# Designing a nanobody against very short patch repair endonuclease

The target was bacterial very short patch repair endonuclease.

Target sequence: MADIFTKKKRSQIMASISGKETKQEIAVRSFLFSRGFRFRKNVETLPGKPDIVLPKYKAVIFVNGCFWHGHNCKKAARPTSNTEFWNTKISGNMERDSRVESELKQSGWKVFTVWNCELNNKQRFDDTINNLIANLNS

Starting nanobody, numbered sequentially along the chain: QVQLQESGGGLVQAGGSLRLSCAASGTLSDDYGIGWYRQAPGKEREFVATITLLGYTFYADSVKGRFTISRDNAKNTVYLQMNSLKPEDTAVYYCAVIDYSRSRIDYWGQGTQVTVSS

Folding the sequences together gives this model.
């Protein structure tokens, strides 16, 4: 059986989701920059290559997609077809997320996670990031 | 290479309005945004407003509710609508290209003067 069509469809779904999440990640960086924070992206030596690294606060921020990282919310509803494929992929991400968080904390980093469902409108976005900023010194 | 052209500055009475324009030439990657900064005489340059490719907007507290940033993708132009202007808004206004990956400003415009008389 040729899985090319199923593989193509899965790749298209992944690409669409990743594109949206990348733009929300950039919006978080934009907010932080506008408030005077300075940060780094793609620090290769840190576990999990956190989306945002704030060395001044010894803090990292992950901007996680609810679907891909298995968030317990309405936006993490899983597809009804190819369930074994999706469950394996999501479970692998969740296991990696847990390991990465432990490694970072063991190295003295504060680890913050922001979920895409918390960023889906202006009010929720502002509340979420302002709360995160308030906790950077804790 | 990106070039920025500001326009729309001038003299206005307190309570008045102005609309600034920043036309960008060249290509901006997804990690870039365009924002407005201002510098009053004897003060440091300060953030005013920014807009991302997704249309998220952020404002300094001092201008929130009075200023509106917007983008016309067809013209590759960012606008700053400034309403209810106060004398403390008097400054040179700069358009800037912000690299959110490197957390820095890559390009500044040459600036446009806004003067608000009482």
């Amino acid at each position: 059986m040729a899985d090319i069509f199923t593989k193509k469809k899965r790749s298209q779904i992944m690409a669409s989701i990743s594109g949206k999440e990348t733009k929300q990640e950039i919006a978080v960086r934009s907010f932080l920059f506008s408030r005077g924070f300075r940060f780094r992206k793609n620090v290769e030596t840190l576990p999990g290559k956190p989306d945002i690294v704030l060395p001044k606060y010894k803090a990292v921020i992950f901007v996680n997609g609810c679907f891909w990282h298995g968030h317990n919310c309405k936006k993490a509803a899983r597809p009804t077809s190819n369930t074994e494929f999706w469950n394996t992929k999501i479970s692998g991400n969740m296991e990696r997320d847990s390991r990465v968080e432990s490694e970072l904390k063991q190295s003295g980093w504060k680890v913050f996670t922001v979920w895409n469902c918390e960023l889906n409108n202006k009010q929720r976005f502002d509340d979420t990031i302002n709360n995160l900023i308030a906790n950077l010194n804790s | 290479q990106v070039q920025l052209q500001e326009s729309g500055g001038g003299l206005v009475q307190a309570g008045g309005s102005l609309r600034l324009s920043c036309a960008a030439s060249g290509t901006l990657s997804d990690d870039y945004g365009i924002g407005w900064y201002r510098q009053a005489p004897g003060k440091e340059r300060e953030f005013v407003a920014t807009i991302t490719l997704l249309g998220y907007t952020f404002y300094a507290d001092s201008v929130k509710g009075r200023f509106t940033i917007s983008r016309d993708n067809a013209k590759n132009t960012v606008y700053l609508q400034m309403n209810s202007l106060k004398p403390e808004d008097t400054a040179v206004y700069y358009c800037a290209v912000i690299d959110y990956s490197r957390s820095r400003i890559d390009y500044w415009g040459q600036g446009t003067q806004v003067t608000v008389s009482s």

All structures and outcomes described here were predicted by computation, not measured.

## Trial 1

Phe58Ile in the nanobody's CDR2 was paired with Ile98Leu in CDR3. The starting design, which was the first template, could not be placed reliably on the target, so its contacts were unknown. The pair was predicted to be harmful and was dropped. The variant also lacked a dependable pose, leaving the result unexplained.

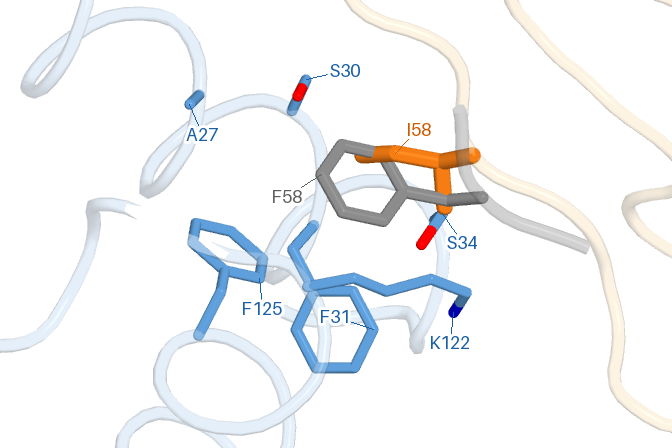
Phe58Ile, with the old side chain gray, the new one orange, and target residues including Ser30, Phe31 and Phe125 blue. Here and below, any dashes link polar atoms that lie close in one sampled model; the text follows the consensus of the predictions, so the two can differ.

## Trial 2

Leu54Ser in CDR2 joined Tyr100Ile and Ser101Pro in CDR3, again at positions with unknown contacts. Together they were predicted to destabilize the complex, and the template stayed. No trustworthy binding mode emerged to show why.

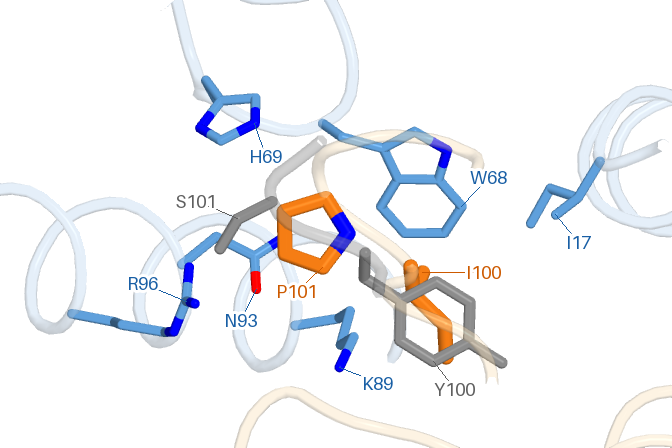
Tyr100Ile and Ser101Pro near target Trp68, His69 and Lys89, with the old binder laid onto the new pose.

## Trial 3

Thr52Asp and Tyr56Asn added a charge and removed a ring in CDR2, where neither original residue had known partners. This combination was predicted to be harmful and was discarded. Its placement remained too uncertain to interpret.

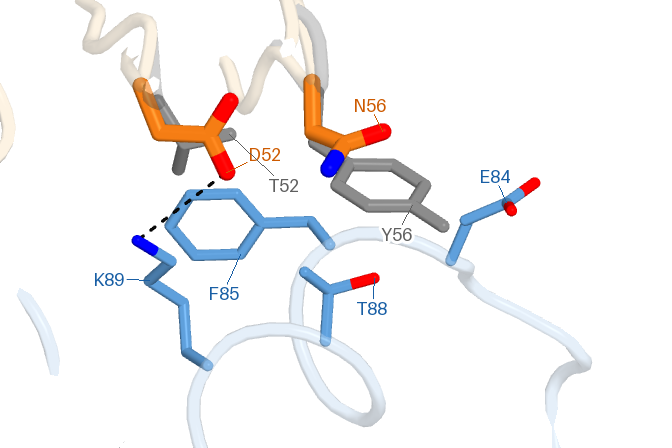
Tyr56Asn and Thr52Asp near target Glu84, Phe85 and Lys89, with the old binder laid onto the new pose.

## Trial 4

Asp31Glu lengthened an acidic side chain in CDR1, while Tyr56Phe removed a hydroxyl in CDR2. Neither old residue had assignable contacts. The mutations were predicted to be helpful and gave a new template.

A credible pose appeared, with Glu31 against target Ile26 and Phe56 against target Lys23 and Ala27. A less polar ring may have suited this helical surface, although neither mutation was tested alone.

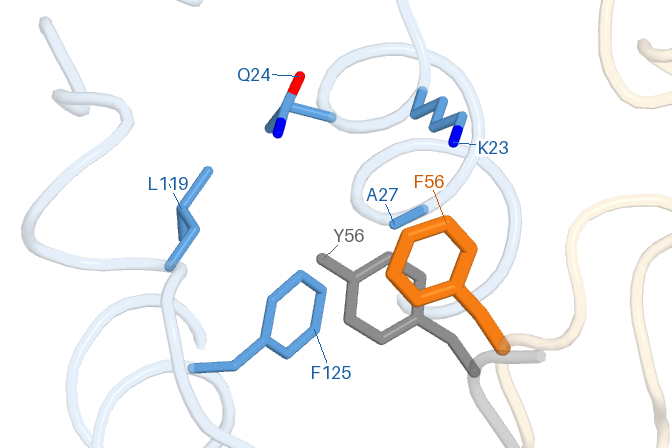
Tyr56Phe with target Lys23, Gln24 and Ala27.

## Trial 5

Leu54Pro changed a CDR2 residue that rested on target Lys23 and Ile26. Tyr100Phe altered a CDR3 ring lying against target Arg29, Ser30 and Phe33. The pair was predicted to destabilize the complex severely and was rejected.

The nanobody no longer had a well-defined placement. Proline may have distorted CDR2, or the tyrosine hydroxyl may have mattered.

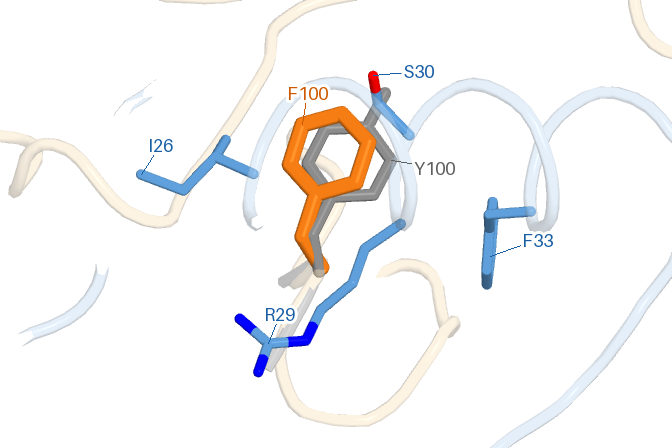
Tyr100Phe near target Arg29, Ser30 and Phe33, with the variant laid onto the template's pose.

## Trial 6

Thr52Ser removed a methyl group from a CDR2 residue in contact with target Ile26. It was predicted to be harmful, so threonine stayed. Serine only grazed Ile26, suggesting that the methyl had supplied useful nonpolar packing.

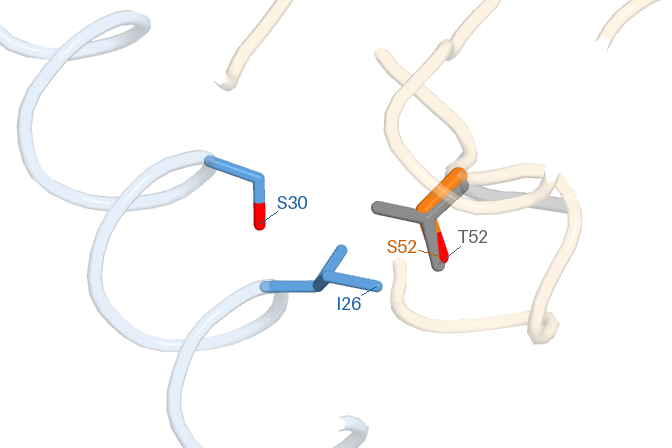
Thr52Ser with target Ile26 and Ser30.

## Trial 7

Phe56Leu and Phe58Trp replaced two CDR2 rings. Phe56 had touched target Lys23 and Ala27, and Phe58 had met target Ser30, Phe31 and Phe125. Predicted to stabilize the complex, both mutations entered the template.

Leu56 retained only Ala27. Trp58 kept its predecessor's partners, reached target Lys122 and formed a hydrogen bond to Ser30. Tryptophan offers a broader ring and a hydrogen bond donor, a plausible source of the gain, though the pairing left the credit unresolved.

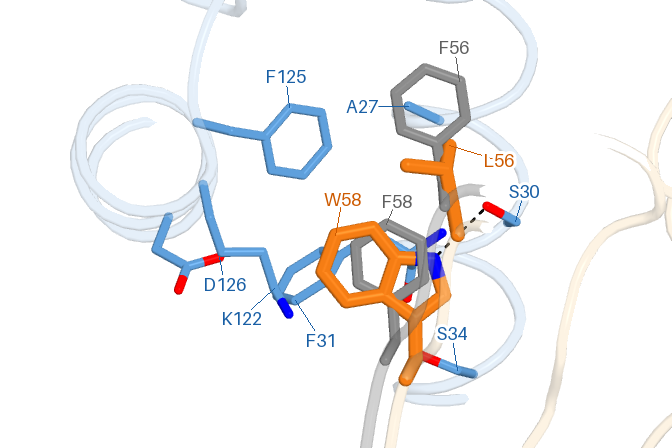
Phe58Trp and Phe56Leu with target Ala27, Ser30, Phe31, Lys122 and Phe125.

## Trial 8

Ile98Gly and Ser103Val changed two CDR3 residues that leaned on target Phe33. Ser103 also touched Phe39 in a target loop and hydrogen-bonded to its backbone. The mutations were predicted to be very harmful, and neither was kept.

The pose became uncertain. Glycine has no side chain for packing and valine has no hydroxyl, so either loss could have loosened CDR3's hold.

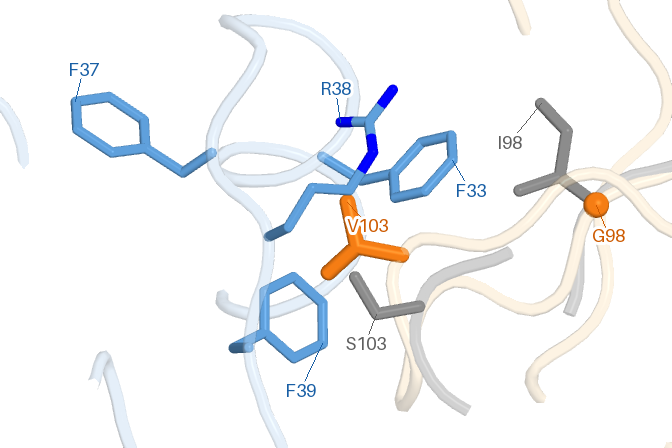
Ser103Val and Ile98Gly near target Phe33 and Phe39, with the variant laid onto the template's pose.

## Trial 9

Leu54Val shortened the CDR2 side chain on target Lys23 and Ile26, while Tyr100Glu replaced the CDR3 ring on target Arg29, Ser30 and Phe33. A large destabilization was predicted, leaving the template unchanged.

No contacts could be assigned reliably. Valine may have lacked leucine's reach, and glutamate was probably a poor substitute for an aromatic surface, even near an arginine.

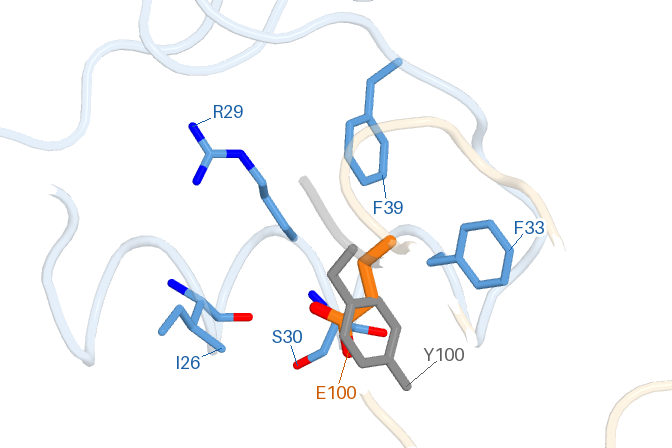
Tyr100Glu near target Arg29, Ser30 and Phe33, with the variant laid onto the template's pose.

## Trial 10

Trp58Glu put an acid in place of the CDR2 ring that hydrogen-bonded to target Ser30 and lay against Phe31, Lys122 and Phe125. The mutation was predicted to be harmful and was set aside.

The modelled nanobody bound in a different pose, where Glu58 formed a salt bridge with target Arg10, hydrogen-bonded to Asn82 and Trp86, and touched Phe85 and Trp86. The shift suggested that the ring had helped anchor the earlier pose. Attractive new contacts did not guarantee a better design.

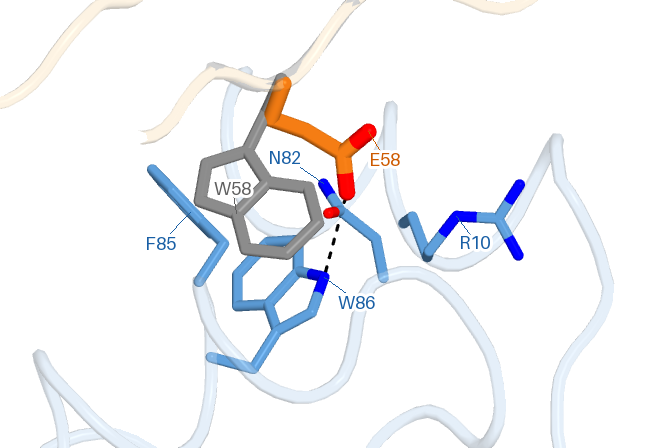
Trp58Glu near target Arg10, Asn82, Phe85 and Trp86, with the old binder laid onto the new pose.

## Trial 11

Ser101Glu lengthened a CDR3 residue that had only brushed target Arg29 and Lys41. It was predicted to stabilize the complex and was carried forward.

Glu101 settled against Lys41 and formed a salt bridge with it, while the nanobody's Glu31 lost its own bridge to that lysine. The longer, acidic side chain probably gave this basic loop residue a better-placed partner.

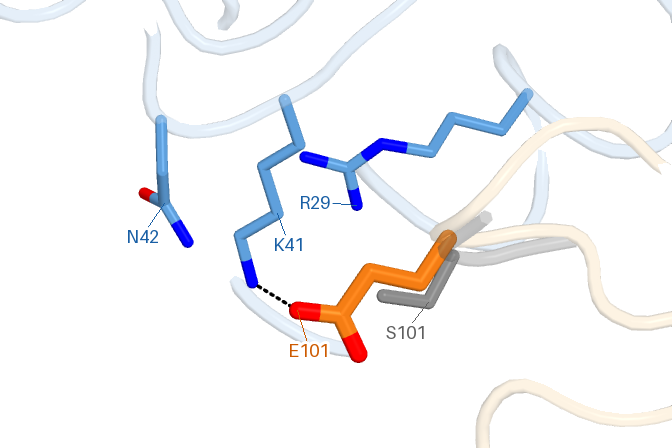
Ser101Glu with target Arg29, Lys41 and Asn42.

## Trial 12

Tyr32His in CDR1 accompanied Leu53Ile and Leu56Phe in CDR2. Of the old residues, only Leu56 had a consistent target partner, Ala27. The trio was predicted to be helpful and became part of the template.

Phe56 regained contact with target Lys23 alongside Ala27, whereas His32 and Ile53 made no lasting target contacts. The restored ring may have covered the helix better, but indirect effects of the other mutations could not be excluded.

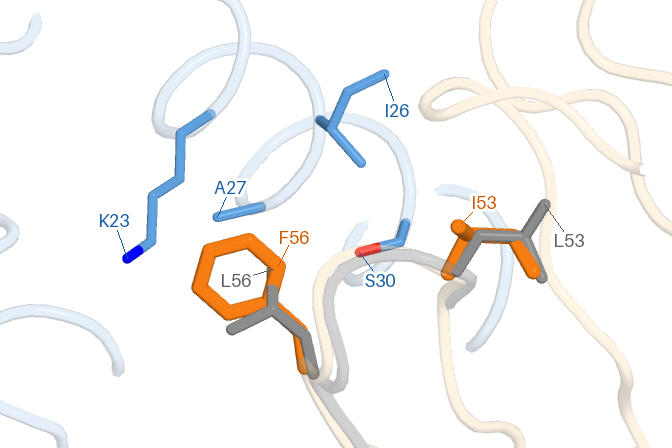
Leu56Phe and Leu53Ile with target Lys23, Ile26, Ala27 and Ser30.

## Trial 13

Phe56Met replaced the CDR2 ring on target Lys23 and Ala27. Glu101Arg reversed the charge of a CDR3 residue that still touched target Lys41, though without a salt bridge in this template. The pair was predicted to be highly harmful and was dropped.

The variant had no reliable pose. Repulsion between arginine and Lys41 was one possible cause, and exchanging a rigid ring for flexible methionine was another.

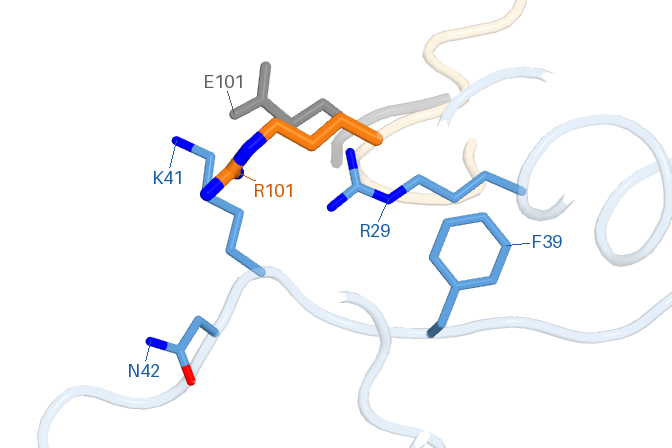
Glu101Arg near target Arg29, Phe39 and Lys41, with the variant laid onto the template's pose.

## Trial 14

Thr52His enlarged a CDR2 residue that now made only slight contact with target Ser30. It was predicted to destabilize the complex greatly, and threonine was retained.

His52 met target Ile26. Elsewhere, the nanobody's Glu31 gained contact with Ile26 and a salt bridge to target Arg29, Trp58 reached target Ser34, and Phe56 lost target Lys23. These contacts did not explain so large a penalty, although the bulkier ring may have disturbed the fit.

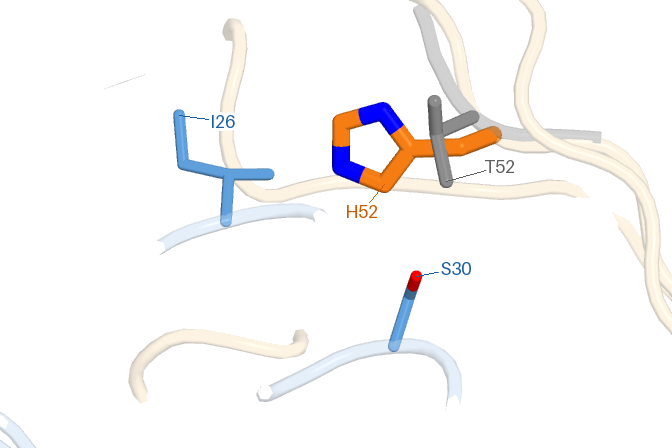
Thr52His with target Ile26 and Ser30.

## Trial 15

Trp58Gln replaced the CDR2 ring that hydrogen-bonded to target Ser30 and rested on Phe31 and Phe125. Arg102Tyr removed a CDR3 positive charge close to the similarly charged target Lys41. The combination was predicted to be harmful and was not adopted.

Gln58 still touched Ser30 and Phe31 but lost Phe125 and the hydrogen bond, while Tyr102 only skimmed target Phe39. The losses at position 58 may have outweighed any relief from repulsion.

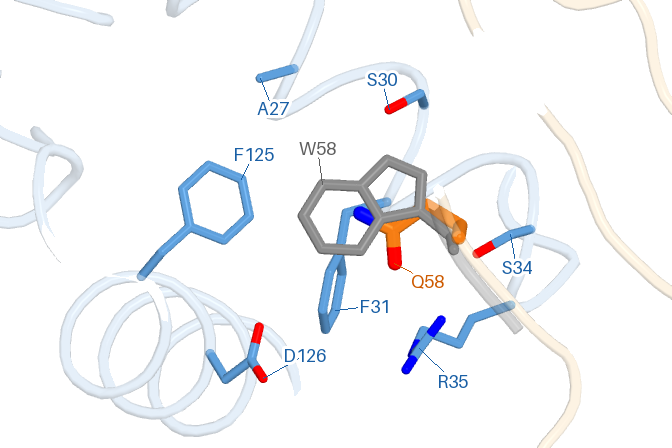
Trp58Gln with target Ser30, Phe31 and Phe125.

## The final design

The best design came from trial 12 and was predicted to form a far more stable complex than the start, with a confidently modelled interface. It carried Asp31Glu, Tyr32His, Leu53Ile, Tyr56Phe, Phe58Trp and Ser101Glu.

Final sequence: QVQLQESGGGLVQAGGSLRLSCAASGTLSDEHGIGWYRQAPGKEREFVATITILGFTWYADSVKGRFTISRDNAKNTVYLQMNSLKPEDTAVYYCAVIDYERSRIDYWGQGTQVTVSS

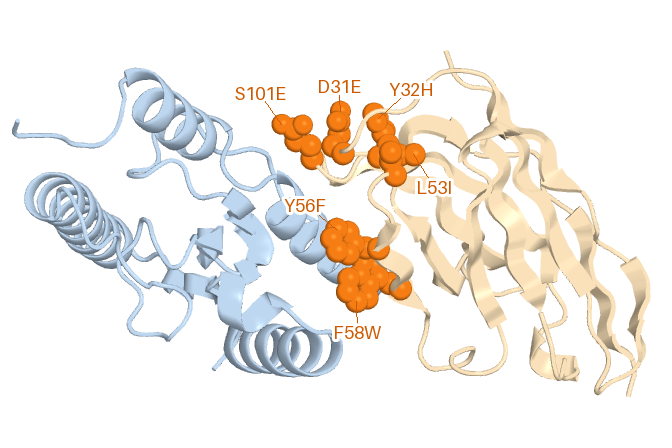
The final complex, with the target pale blue, the binder pale orange, and side chains that differ from the start as orange spheres.

## What this target wants from a binder

The predictions favored nonpolar and aromatic side chains along the target's helical surface. In CDR2, Leu54 and Phe56 covered target Lys23, Ile26 and Ala27, while Trp58 met target Phe31 and Phe125 and hydrogen-bonded to Ser30. Framework Phe47 rested on target Ser34, and CDR3's Ile98, Tyr100 and Ile105 gathered around target Phe33.

At the adjoining target loop, the predictions favored polar partners: an acid at binder position 101 beside Lys41, and a small hydroxyl-bearing residue at 103 for the backbone of Phe39.

Single mutations argued against replacing the binder's Thr52 with smaller serine or bulkier histidine, or Trp58 with an acid. Combined mutations gave less specific warnings against changing Leu54, Ile98, Tyr100 or Ser103, and against placing a positive charge at 101.